# Fitting an antibody to the strands and tail of ThiS

How does an antibody hold a surface that offers mostly small hydrocarbon side chains and bare backbone? That is the problem at this site on ThiS, a thiamine biosynthesis protein, here from Verrucomicrobiales. A largely nonpolar patch with an exposed glutamate adjoins a tail of alanine and glycine, where there is little to grip.

The target sequence: MITLTINGEQQKVVKELSLGSLLINLGLGEKPVVVELNRQALSPSEFEEKILNDGDELEIITIAAGG

The starting antibody Fv: VH: QVQLVQSGAEVRKPGASVKVSCKASGDTSKLPADSWVRQAPGQGLEWMGSIYPIIDYTAYAQKFQGRVTITADESTSTAYMELSSLRSEDTAIYYCARLDIREDAFDSWGKGTLVTVSS VL: DIQMTQSPSTLSASIGDRVTITCRASEGVSDDLAWYQQKPGKAPKLLIYKASSLQSGAPSRFSGSGSGTDFTLTISSLQPDDFATYYCQQSYSFPFTFGGGTKLEIK

Here is the predicted structure of the unmutated complex.
Amino acid sequence: MITLTINGEQQKVVKELSLGSLLINLGLGEKPVVVELNRQALSPSEFEEKILNDGDELEIITIAAGG
Amino acid sequence: QVQLVQSGAEVRKPGASVKVSCKASGDTSKLPADSWVRQAPGQGLEWMGSIYPIIDYTAYAQKFQGRVTITADESTSTAYMELSSLRSEDTAIYYCARLDIREDAFDSWGKGTLVTVSS
Amino acid sequence: DIQMTQSPSTLSASIGDRVTITCRASEGVSDDLAWYQQKPGKAPKLLIYKASSLQSGAPSRFSGSGSGTDFTLTISSLQPDDFATYYCQQSYSFPFTFGGGTKLEIK
């Protein structure tokens, strides 16, 4: 298990989890989102390749969250 | 701070197309979306669509789906809006606006481009 | 589509007055509500974002409040520069929609 900070809150996830898999687990796999990993914006093409590490800080912004 | 410079006024006949450009200059370090809002004479504001280049995502108002195309050229910092099958009701001022994704609001606006559709 | 209803459509007021403009959403929009000022012949200018946050460079006499469906823009002491049309706008869901506007006129 590793610990992430997601939108300011800590969460524990399995080791070797990709960003793409995290988004699916959060119910965001079908939604347009902007992700900043450690204050660096990532393109969607990076989501499946980016492996999360212990202590990573994520900011996830859902575009038009209600619709 | 971002400055948005739009292309000049256009006159078109019904059935034609028009393409308006919007060049951004200045500090663009925020997470922007390039958006288009129009205003018919004496009327209010109407969102047409937005492009979110960082995530390669484009959203359109259903009213314009199939007639509007919004694109962005990151190498020139220029966004475009093309409206086809023009009608007299499309006569309006077309604004480009920069939406800040975190504020979720249009914090910078171009001066507008008048498009007149007349027979 | 979420309809944004502003009231009043026209408001007459004097310099120094406290002015209140309201905006109602047909569905809850959380705090995803912005206020814009527009003067004739000019582009709109952002005043308030996220319902209550004052935009950098906007005068401190402007304030916003509300969440969900009912929102208010307040001008604490009206100045000559404040005579304009004001629009609310929701960004909670597509399509983004604007209120019909409130024209603030000198009495």

Antibody residues are marked HC (heavy chain) or LC (light chain), and unmarked residues belong to the target. Numbering runs sequentially along each chain. Each round edits the parent sequence, the best design so far. The structures and binding effects, however believable, are computed and have not been measured.

## Round 1: HC I55Y + HC Y57E

Both positions lie in CDR-H2. HC Ile55 nestles among Pro32, Val33, Val34, Pro44 and Ile63, while HC Tyr57 rests on Pro32. The result is a large predicted loss, with no reliable pose. A bulky ring may crowd the patch, and glutamate is probably a poor partner for proline.

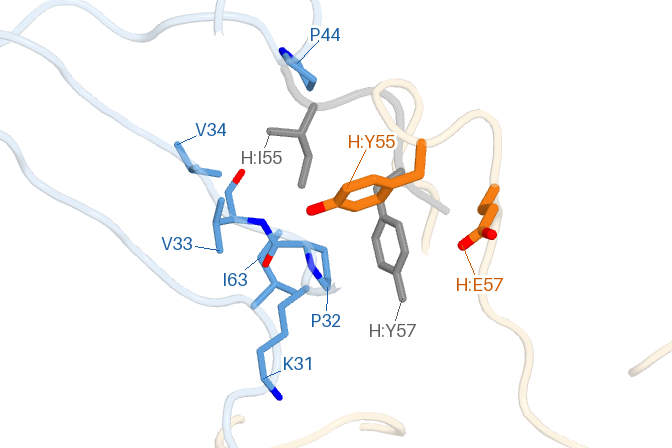
HC I55Y + HC Y57E laid onto the parent's pose near Pro32, Val34 and Ile63, with old side chains gray, new ones orange and target residues blue. Each close-up shows one of several predicted models, with close polar atoms joined by dashes; the description keeps to bonds found in a majority of the models.

## Round 2: HC I55L + HC Y57H

The same nonpolar contacts now get an isomer of isoleucine and a smaller ring. This pair is expected to reduce affinity. The binding geometry is uncertain, but branching at HC 55 or the polarity of histidine could matter.

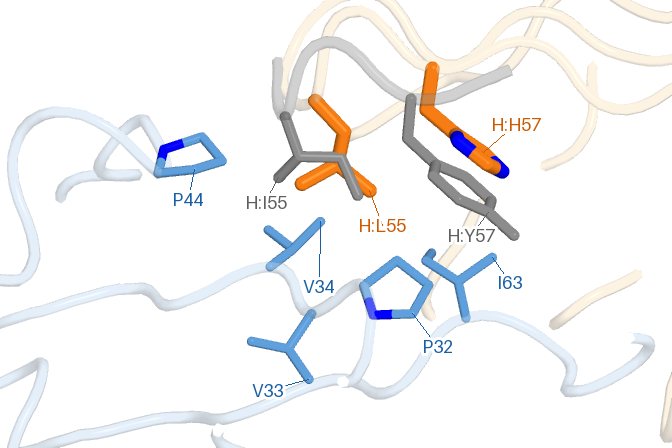
HC I55L + HC Y57H beside Pro32, Val34, Pro44 and Ile63.

## Round 3: HC Y52H + LC S93G

HC Tyr52 leans on Ile63, and LC Ser93, in CDR-L3, meets Gly66. Predicted affinity falls sharply, and the antibody finds no dependable placement. Histidine offers less nonpolar surface, while glycine may loosen the loop.

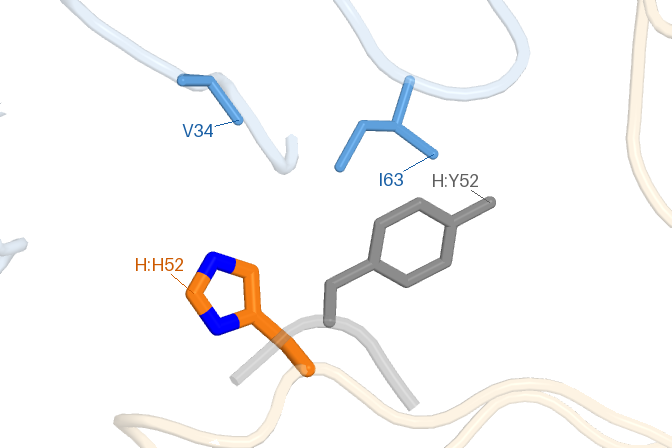
HC Y52H laid onto the parent's pose near Val34 and Ile63.

## Round 4: HC I54T + HC Y57N

HC Ile54 touches Val34 and Ala41, and HC Tyr57 covers Pro32. A large predicted loss follows. The new contacts are unclear, though smaller, polar side chains would plausibly leave these hydrocarbons poorly covered.

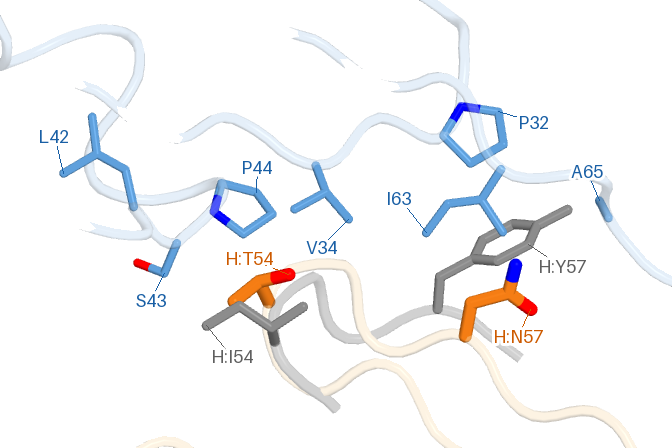
HC I54T + HC Y57N near Pro32, Val34 and Ile63.

## Round 5: HC R102I + LC Y92R

HC Arg102, in CDR-H3, pairs its charge with Glu36 and touches Ile61. LC Tyr92 lies against Gly66 and makes backbone hydrogen bonds to Ala65 and Gly66. The edits are expected to reduce affinity. No trustworthy pose emerges, but isoleucine cannot form the salt bridge, a likely cost.

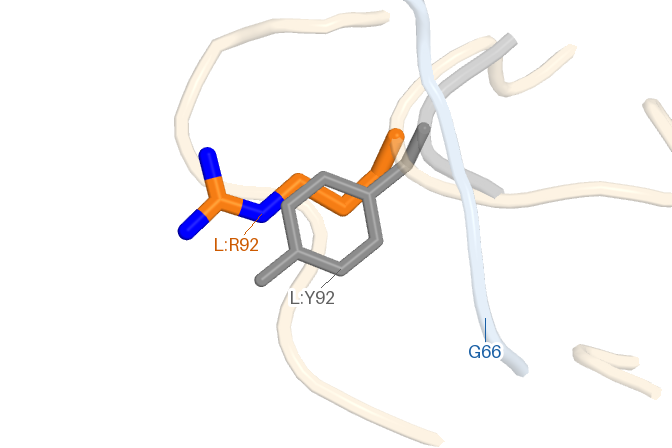
LC Y92R next to Gly66.

## Round 6: HC L31N + HC Y57R

HC Leu31, in CDR-H1, sits against Glu36, and HC Tyr57 against Pro32. The predicted loss is large and the pose unresolved. Trading nonpolar surface for an amide and a charge may be responsible.

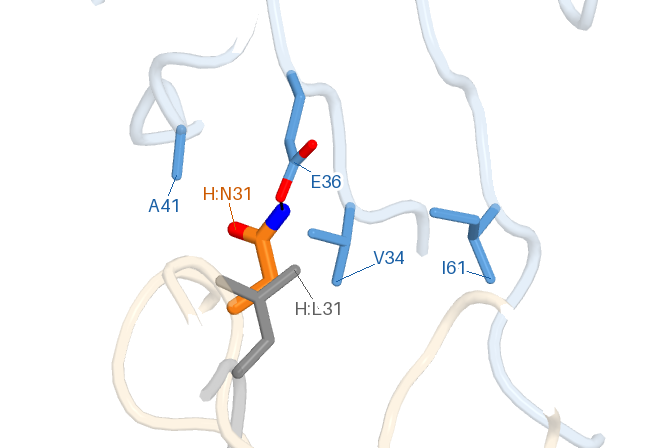
HC L31N near Val34, Glu36, Ala41 and Ile61.

## Round 7: HC Y52L + HC I54L

Leucine replaces both the ring on Ile63 and the isoleucine on Val34 and Ala41. This too is a predicted loss, without a convincing pose. Both positions stay hydrophobic, which suggests that shape matters as well.

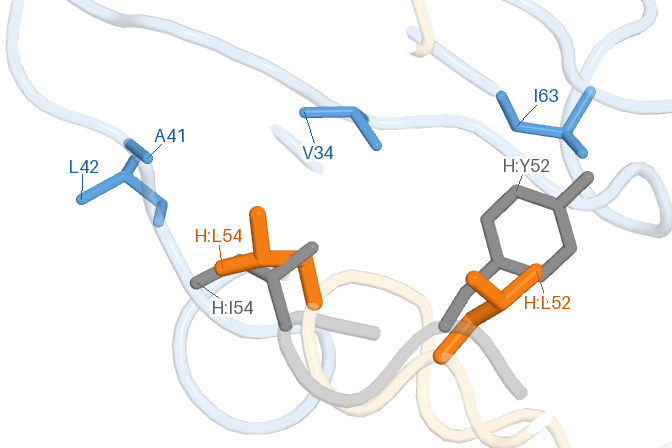
HC Y52L + HC I54L near Val34, Ala41 and Ile63.

## Round 8: HC E103M + HC D104N

Neither of these acidic CDR-H3 residues touches the target consistently. Replacing them gives a predicted gain, and the variant becomes the parent sequence.

The new side chains make no lasting contact either, but LC Tyr92 now packs against Ala65, and LC Phe94 gains a backbone hydrogen bond to Gly67. The effect appears indirect: removing negative charge may ease repulsion from this acidic target or shift the loop.

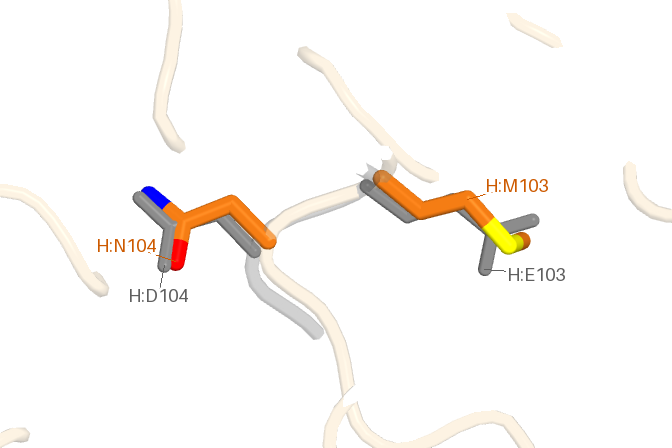
HC E103M + HC D104N, with no target residue close enough to draw.

## Round 9: LC Y92M + LC S93T

LC Tyr92 holds Ala65 and Gly66, while LC Ser93 only brushes the tail. The pair is expected to reduce affinity. LC Thr93 meets Gly66 and LC Phe96 reaches Ala64, but LC Met92 merely grazes the tail and loses the backbone hydrogen bonds. The ring may have helped align those bonds.

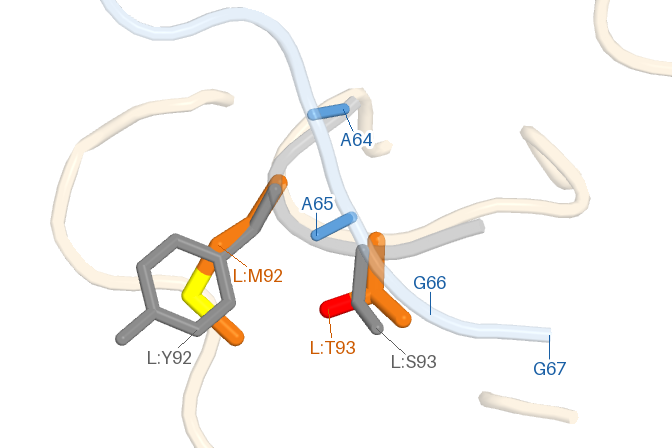
LC Y92M + LC S93T along Ala64 to Gly67.

## Round 10: HC Y52F + HC Y57M

These tyrosines contact Ile63 and Pro32, respectively. The outcome is a predicted gain, and both edits carry forward.

HC Phe52 stays on Ile63, and HC Met57 reaches both Pro32 and Ile63. HC Ile54 and HC Ile101 pick up Val34, although HC Ile55 lets go of Val33. Shedding hydroxyls and adding a flexible nonpolar chain probably suit this greasy surface, but the edits cannot be credited separately.

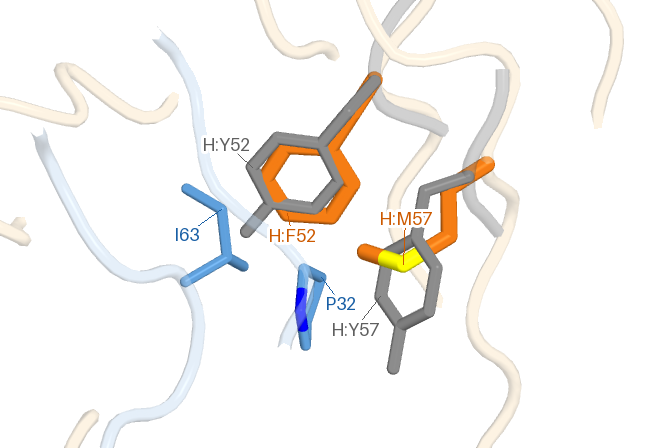
HC Y52F + HC Y57M beside Pro32 and Ile63.

## Round 11: LC Y92S + LC S93T

LC Tyr92 still binds Ala65 and Gly66, and LC Ser93 now lies against Gly66 and Gly67. Here the predicted loss is large. LC Thr93 keeps Gly66, but LC Ser92 hardly reaches the tail, and the backbone bonds from both LC 92 and LC Phe94 disappear. Serine may be too small to support the tail.

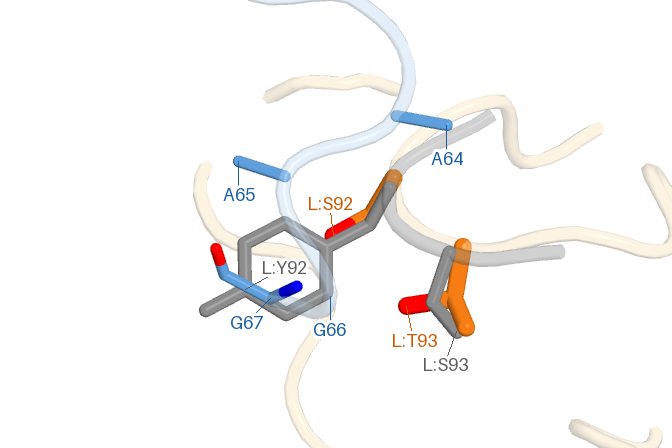
LC Y92S + LC S93T along Ala64 to Gly67.

## Round 12: HC P32H + HC F52W

HC Pro32 has no persistent target contact, while HC Phe52 rests on Ile63. The pair is expected to enhance affinity and joins the parent sequence.

HC Trp52 keeps Ile63, and HC His32 remains out of contact. LC Ser93 gains a hydrogen bond to the Gly67 backbone, while HC Arg102 leaves Ile61 and LC Phe94 leaves Ile63. The broader ring may cover Ile63 better, or removing proline may relax CDR-H1.

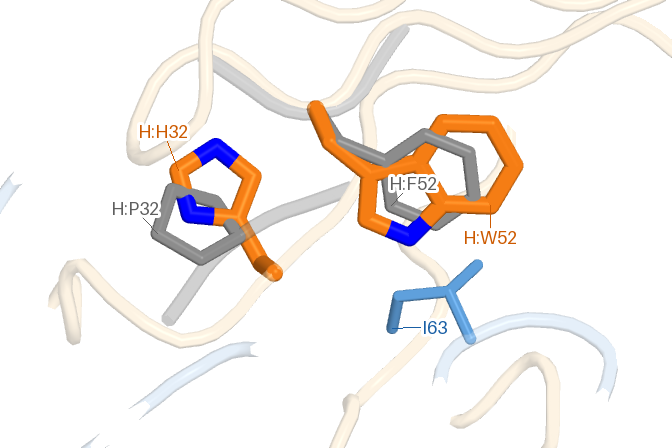
HC P32H + HC F52W, with Ile63 drawn.

## Round 13: LC S93Y + LC F96E

LC Ser93 hydrogen bonds to Gly67, and LC Phe96 just skims Ala64. A predicted loss results. LC Tyr93 packs against Gly66 without that bond, and LC Glu96 finds no stable partner. The missing bond and the unpaired charge could each contribute.

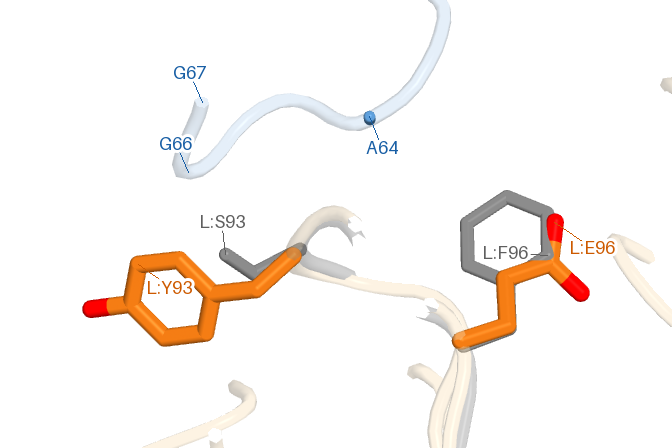
LC S93Y + LC F96E near Ala64, Gly66 and Gly67.

## Round 14: HC W52Y + HC M57Y

The original tyrosines replace HC Trp52, on Ile63, and HC Met57, on Pro32 and Ile63. Reverting is expected to reduce affinity. HC Tyr52 retains Ile63, but HC Tyr57 reaches only Pro32, and LC Ser93 loses its Gly67 bond. Since HC His32 remains, the tryptophan and methionine appear useful as a pair.

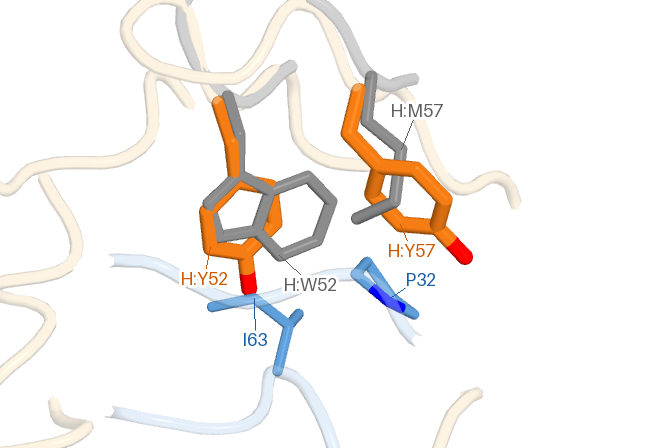
HC W52Y + HC M57Y beside Pro32 and Ile63.

## Round 15: LC Y92T + LC F94L

LC Tyr92 grips Ala65 and Gly66, while LC Phe94 touches Ala64 and bonds to the Gly67 backbone. The predicted loss is large. LC Leu94 keeps those contacts and adds a backbone bond to Ala65, but LC Thr92 slips almost out of contact and the LC Ser93 bond breaks. The new bond apparently cannot compensate.

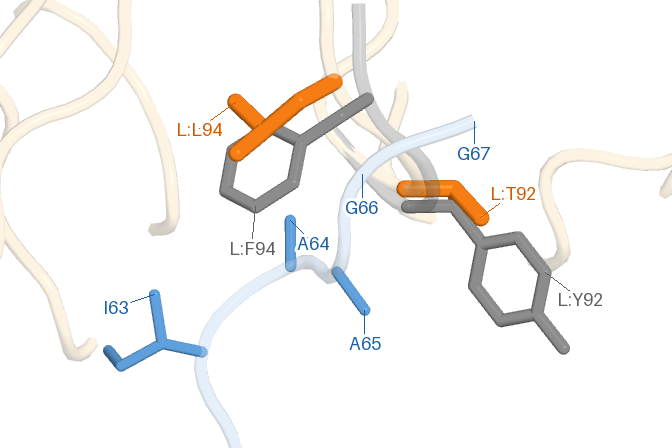
LC Y92T + LC F94L along Ile63 to Gly67.

## Round 16: HC M57L + LC Y92H

HC Met57 spans Pro32 and Ile63, and LC Tyr92 holds Ala65 and Gly66. The changes bring a predicted loss. Both replacements preserve those contacts, suggesting that a histidine ring can also support the tail. However, LC Ser93 and LC Phe94 lose their bonds to Gly67, perhaps through a small shift in fit.

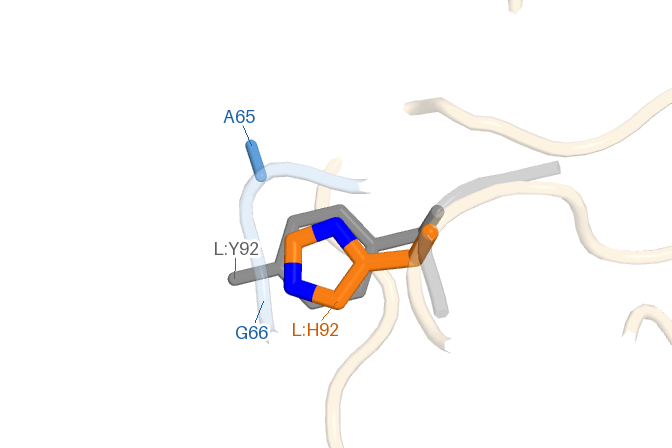
LC Y92H beside Ala65 and Gly66.

## Round 17: HC L31K + HC R102K

HC Leu31 contacts Val34 and Glu36, and HC Arg102 forms the salt bridge to Glu36. The lysines are expected to reduce affinity. Both pair with Glu36, and HC Lys102 also reaches Glu59 and Ile61. Yet HC Lys31 and HC Ile55 no longer touch Val34, and the LC Ser93 bond goes. Extra salt bridges may not repay the lost packing and the cost of shedding water.

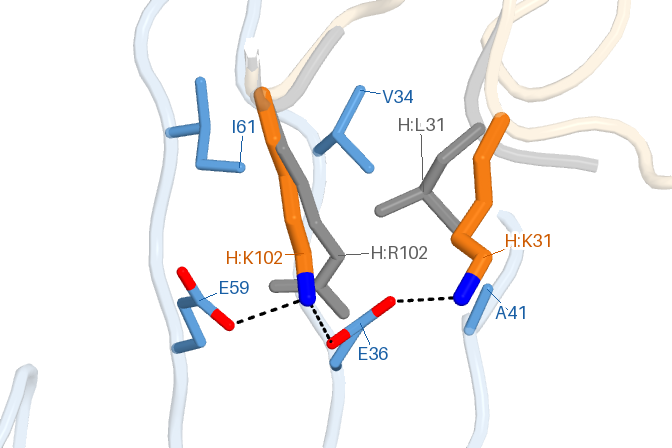
HC L31K + HC R102K near Val34, Glu36, Glu59 and Ile61.

## What the target wants

The best design comes from round 12, with a large predicted gain over the start and a confidently modelled interface. It carries HC P32H + HC Y52W + HC Y57M + HC E103M + HC D104N, with the light chain unchanged.

Its sequence: VH: QVQLVQSGAEVRKPGASVKVSCKASGDTSKLHADSWVRQAPGQGLEWMGSIWPIIDMTAYAQKFQGRVTITADESTSTAYMELSSLRSEDTAIYYCARLDIRMNAFDSWGKGTLVTVSS VL: DIQMTQSPSTLSASIGDRVTITCRASEGVSDDLAWYQQKPGKAPKLLIYKASSLQSGAPSRFSGSGSGTDFTLTISSLQPDDFATYYCQQSYSFPFTFGGGTKLEIK

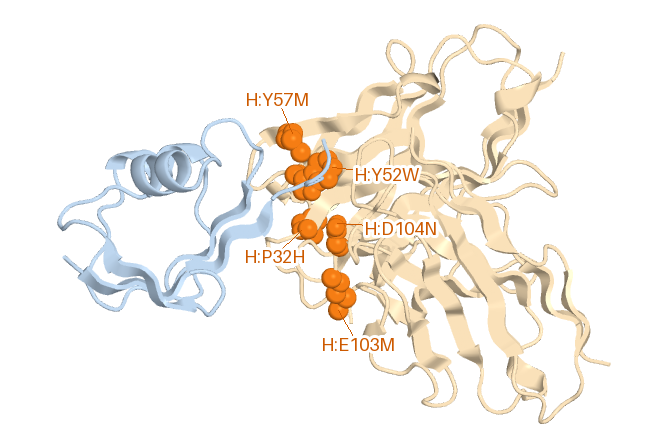
The final complex, with the target pale blue, the antibody pale orange and the changed side chains as orange spheres.

Because every round pairs its edits, single-position preferences remain inferences. Over the nonpolar patch, the predictions favor tryptophan at HC 52 against Ile63 and methionine at HC 57 across Pro32 and Ile63. Isoleucines at HC 54, 55 and 101 join HC Leu31 around Val34. HC Arg102 answers Glu36, and neutral residues are preferred to the acidic pair at HC 103 and 104.

Along the tail, the predictions favor backbone recognition: tyrosine at LC 92 for Ala65 and Gly66, with serine at LC 93 and phenylalanine at LC 94 securing Gly67. They argue against small polar or charged side chains over the patch, removing the ring at LC 92, and adding salt bridges at the expense of packing.